# Designing a minibinder for an Acinetobacter DUF4240 protein

The target is a DUF4240 domain-containing protein from Acinetobacter.

Target sequence: MNYEIKNSYFHKIIRDQKFSEFSEVRYSCFLILDYLIVAGRDLEVSFSFDELRENIDQKISDEDFITSVFYLTREDIKILDQGFSAWKAVEDRYVEVRKEKVLRMINSKQFSHPYTGIELTEDQFFEEVIPFFAVTKYFLDHKNDSI

Starting binder sequence: MDEELEKLVEKFEEEHTIDFDEFLARLIRLFFKYLRERARRAEGMPEEERRRFLRKLYRRSRKHLMALGEHFQTGDEEAFERAVEEIEEFYEES

Every structure and outcome here is a prediction, and none rests on measured binding.

## The charged rim and the patch around target E63

Trial 1 makes the swap E89K in binder helix 4, where the glutamate forms a salt bridge with target K109. Computed binding is essentially unchanged, so the starting design remains the running best. The lysine finds no lasting partner on the target, which suggests that the bridge contributes little.

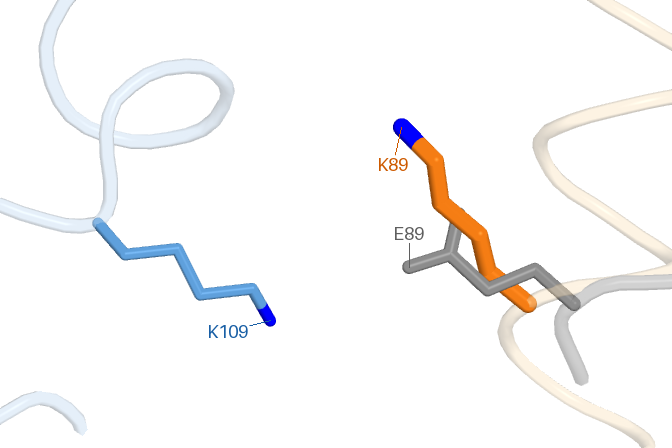
E89K, with the old side chain in gray, the new one in orange and target K109 in blue. Only one of the repeated predictions is pictured each time, with dashes for its possible hydrogen bonds; the discussion ignores those that don't recur across predictions.

Trial 2, F32K, replaces a helix 2 phenylalanine that rests against target E63 and I66. The swap is predicted to weaken binding and is dropped. The variant cannot be placed reliably on the target. Lysine could in principle pair with E63, but it probably covers nonpolar I66 less well than a ring does.

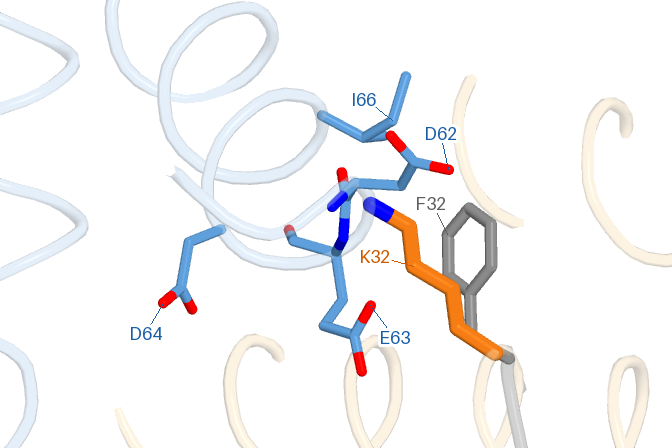
F32K, overlaid on the earlier design's pose, with target D62, E63, D64 and I66.

Trial 3 returns to the binder glutamate that pairs with target K109, this time with E89V. Predicted binding stays about level, and the running best stands. Valine makes no stable contact, and the salt bridge from binder R60 to target D123 also disappears. Neither ion pair seems essential, perhaps because water competes well for exposed charges.

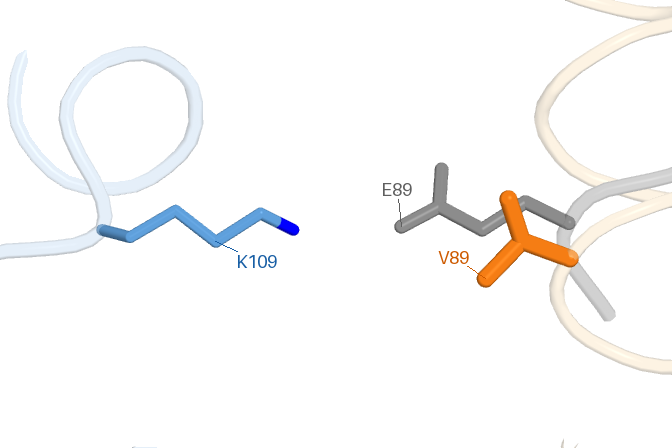
E89V beside target K109.

## Helices 2 and 3 near target E63 and E75

Trial 4 combines R29A+Q73E. On helix 2, R29 lies against target F22 and E63 and forms a salt bridge with D64. On helix 3, Q73 touches target T73 and shares a backbone hydrogen bond with E75. The result is a predicted loss, and neither swap is kept. With no dependable model of the complex and both changes made together, the cause cannot be assigned to either.

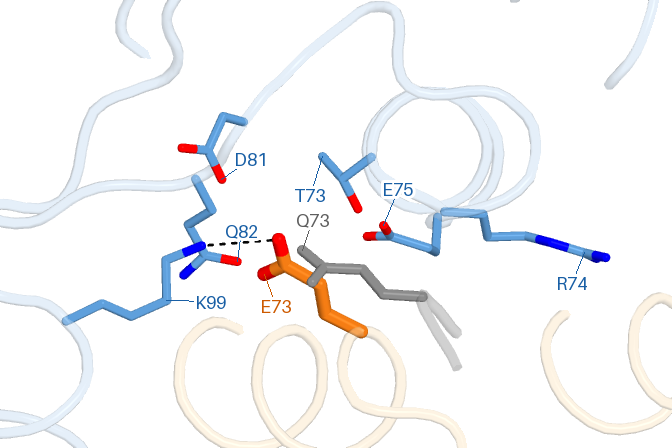
Q73E among target T73, E75, D81 and K99.

Trial 5, Q73D, changes only that glutamine next to target T73 and E75. Computed binding goes down, so Q73 stays. The variant's placement is uncertain. Aspartate could still make a backbone hydrogen bond, so the loss likely reflects the side chain, which lacks glutamine's reach and neutral amide.

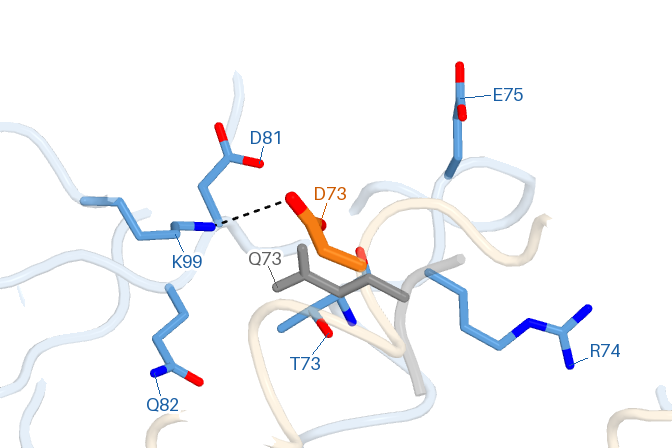
Q73D among target T73, E75, D81 and K99.

In trial 6, R36W replaces the helix 2 arginine that forms a salt bridge with target E63. Binding is predicted to weaken, and the swap is discarded. No trustworthy bound structure emerges. A bulky, uncharged ring is presumably a poor substitute for a flexible positive group beside this acidic patch.

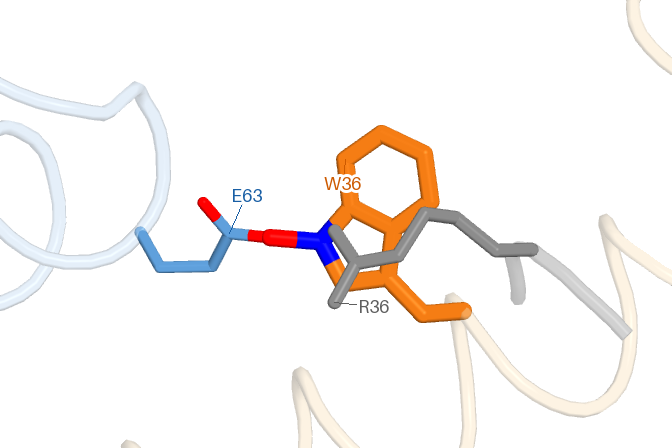
R36W beside target E63.

Trial 7 makes T74N on helix 3, where the threonine only grazes target E75. It brings a predicted loss, leaving the running best as it is. The variant has no well-defined position on the target, and so slight an original contact does not explain the result.

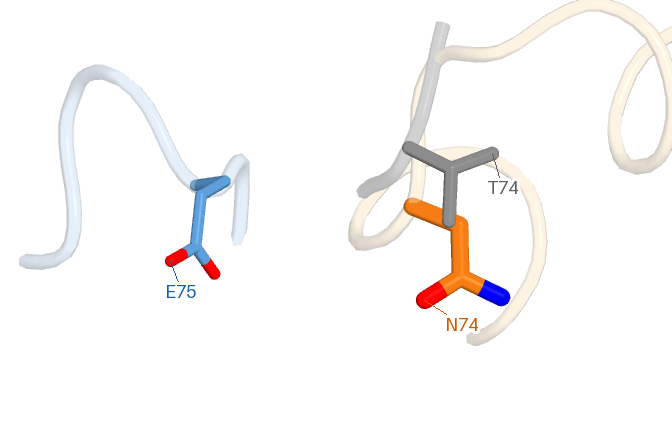
T74N beside target E75.

## The aromatic surfaces around target F22 and F126

Trial 8, A25F, changes a helix 2 alanine that sits against target F22. Computed binding goes up sharply, and this design becomes the running best. The phenylalanine keeps the F22 contact and also reaches target F19, V25, T67 and Y71. It appears to fill an aromatic, largely nonpolar pocket that alanine's methyl group leaves mostly empty, shielding more of that surface from water.

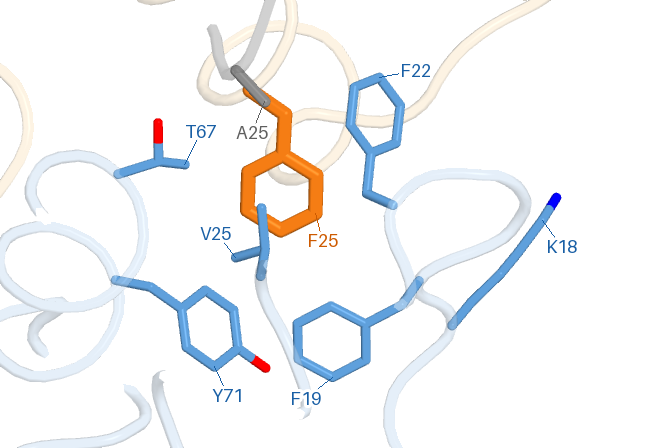
A25F with target F19, F22, V25, T67 and Y71.

Trial 9 applies F25L+R29I, changing both the ring in that pocket and the arginine that touches target F22 and E63 and pairs with D64. The predicted loss is large, and both swaps are dropped. The new contacts cannot be modelled with confidence. Leucine may fill the pocket less well, and isoleucine cannot form a salt bridge, but this trial does not separate the effects.

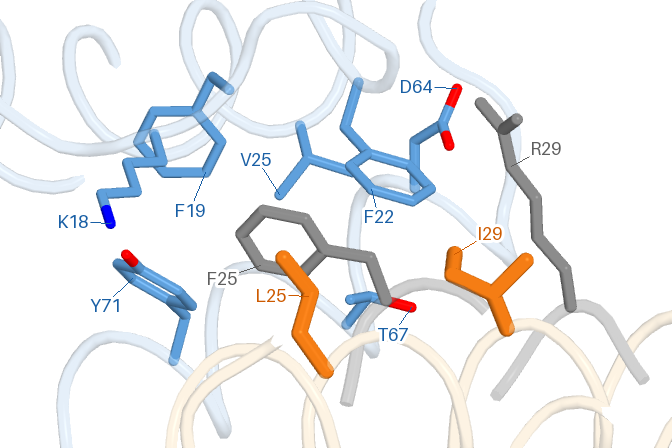
F25L+R29I with target F19, F22, D64 and Y71.

Trial 10 makes R59I on helix 3. The arginine lies along target D123 and E127, forming a salt bridge with the latter. A predicted gain follows, and R59I joins A25F in the running best. Isoleucine still touches both acidic residues and adds target F126, while binder R62 gains a hydrogen bond to the backbone of target E127. Nonpolar packing against the F126 ring plausibly outweighs the lost ion pair.

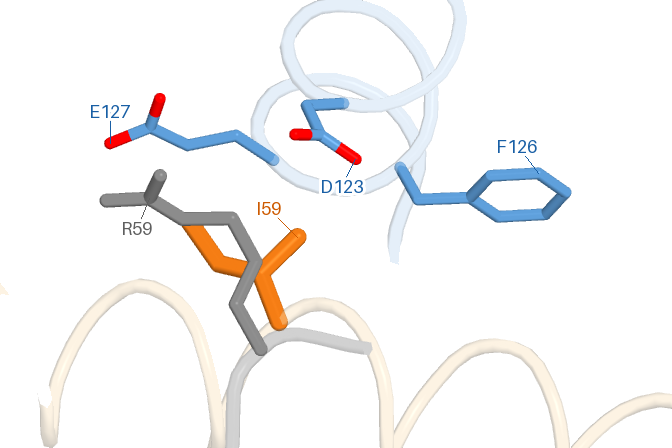
R59I with target D123, F126 and E127.

Trial 11 tests R29A alone, trimming the side chain that contacts target F22 and E63 and bridges to D64. Computed binding goes down steeply, so R29 is retained. Alanine only brushes target E63. Nearby, binder E22 loses its contact with target F22, and binder I28 its contact with target E63. Arginine seems to supply both the length for packing and the charge for D64, and it may steady this stretch of helix 2 on the target.

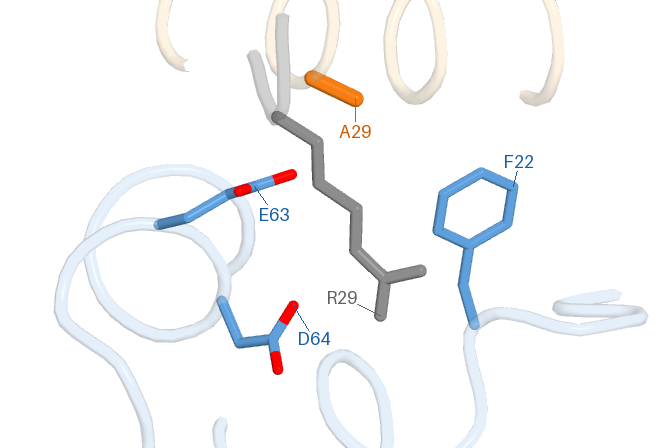
R29A with target F22, E63 and D64.

## The face around target F70 and R74

Trial 12 pairs L24Q+I28V on helix 2. L24 has no consistent target contact, while I28 presses against target E63 and F70. Together the swaps are predicted to strengthen binding, and both enter the running best. Q24 forms a hydrogen bond with target R74, whereas V28 only skims target E63, I66 and T67. On helix 3, binder L68 now meets target F70 and binder F72 meets target T67, although binder M66 and E70 lose some contacts. The gain could come from the new hydrogen bond, from the helices settling around a smaller side chain, or from both.

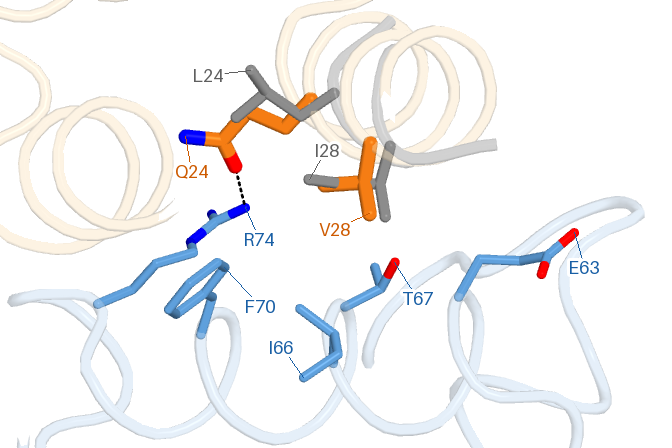
L24Q+I28V with target E63, I66, T67, F70 and R74.

Trial 13, D21N, neutralizes a helix 2 aspartate that forms a salt bridge with target R74. Predicted binding hardly moves, and the running best keeps D21. Asparagine hydrogen-bonds to target R74 and the backbone of K18, and it touches target Y71. These contacts may make up for the missing charge.

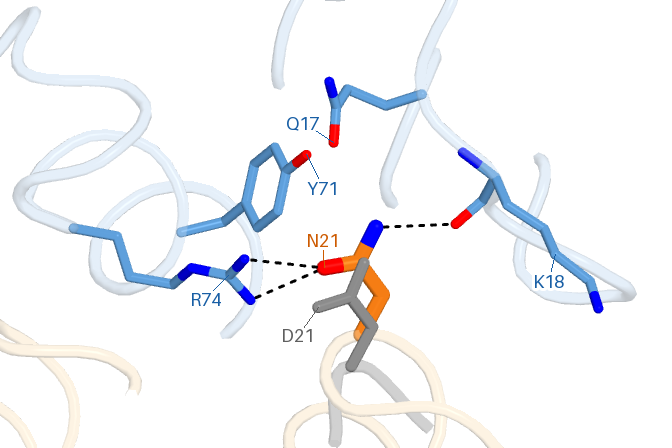
D21N with target Q17, K18, Y71 and R74.

## Helix 3 along target Q82, F126 and F70

Trial 14 makes Q73H. In the running best, the glutamine touches target T73 and hydrogen-bonds to target D81, K99 and the backbone of Q82. The swap gives a predicted loss and is not kept. Histidine instead bonds to the backbone of target T73 and rests against E75, with which it shares a backbone hydrogen bond. Glutamine's flexible amide, which can donate and accept hydrogen bonds at once, probably suits the polar cluster better than either a ring or an acid.

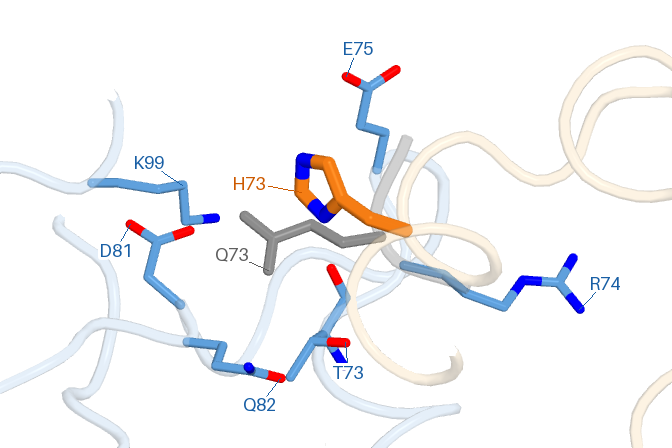
Q73H with target T73, E75, D81, Q82 and K99.

Trial 15 combines K63M+Q73H. Binder K63 lies against target E122 and F126, pairs with E122 and sits near the like charge of target K109. Binder Q73 makes its bonds to target D81, Q82 and K99. Computed binding goes down, and neither swap is carried forward. Methionine contacts target F84, F126, V129 and P131, while histidine again turns to target T73 and E75. Since Q73H is unfavorable by itself, it may account for the loss, and the effect of K63M alone remains unknown.

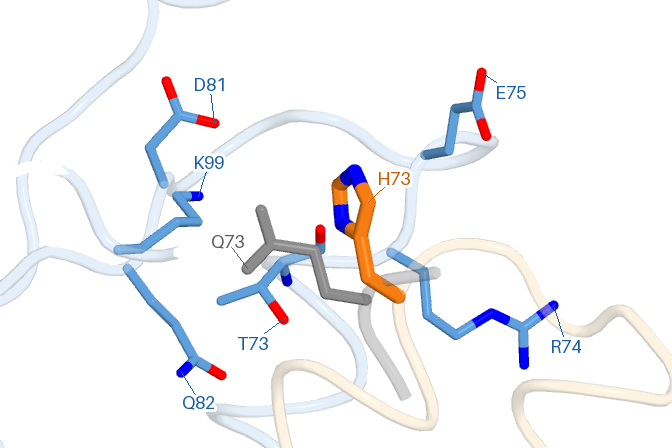
Q73H in the combined variant, with target T73, E75, D81, Q82 and K99.

Trial 16, L68I, alters a helix 3 leucine that leans on target F70. There is no appreciable change in predicted binding, so L68 stays. Isoleucine touches the same ring, suggesting that either branched, nonpolar shape serves here.

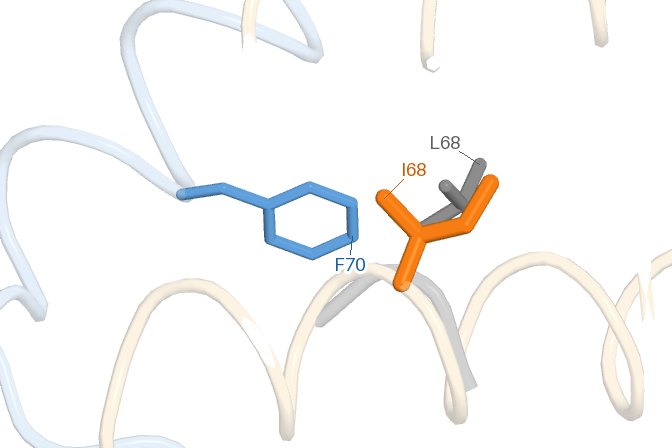
L68I beside target F70.

## The whole interface

The best design overall comes from trial 12 and carries L24Q+A25F+I28V+R59I. It shows a large predicted gain over the start, and its interface is modelled with confidence.

Final binder sequence: MDEELEKLVEKFEEEHTIDFDEFQFRLVRLFFKYLRERARRAEGMPEEERRRFLRKLYIRSRKHLMALGEHFQTGDEEAFERAVEEIEEFYEES

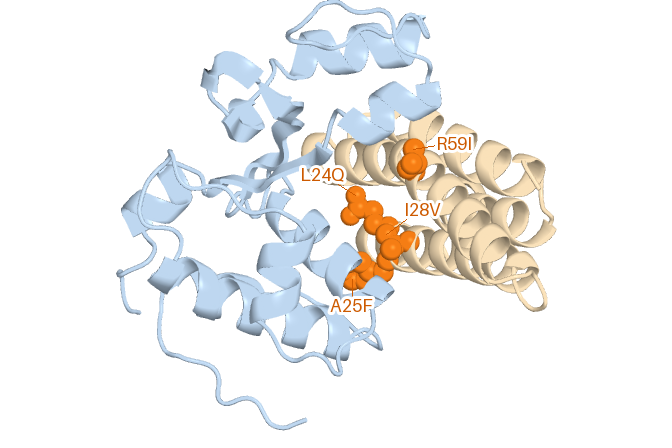
The final complex, with the target in pale blue, the binder in pale orange and the side chains that differ from the start as orange spheres.

On binder helix 2, the predictions favor a large aromatic side chain at position 25, in the pocket lined by target F19, F22 and Y71. They also favor arginines at 29 and 36, facing target D64 and E63 respectively, and phenylalanine at 32 against target I66. Glutamine at 24 and the smaller valine at 28 are supported only as a pair.

On binder helix 3, they favor nonpolar isoleucine over arginine at 59, beside target F126, and glutamine at 73 for hydrogen bonds to target D81, Q82 and K99. There is more freedom elsewhere in the binder: position 68 accepts leucine or isoleucine, 21 accepts aspartate or asparagine, and 89 does not need its negative charge.

The changes to avoid, by these predictions, are shortening binder R29 to alanine and placing lysine at 32, tryptophan at 36, aspartate or histidine at 73, or asparagine at 74. Salt bridges need judging individually, since those to target E63 and D64 appear worth protecting, while those from binder positions 59 and 89 appear dispensable.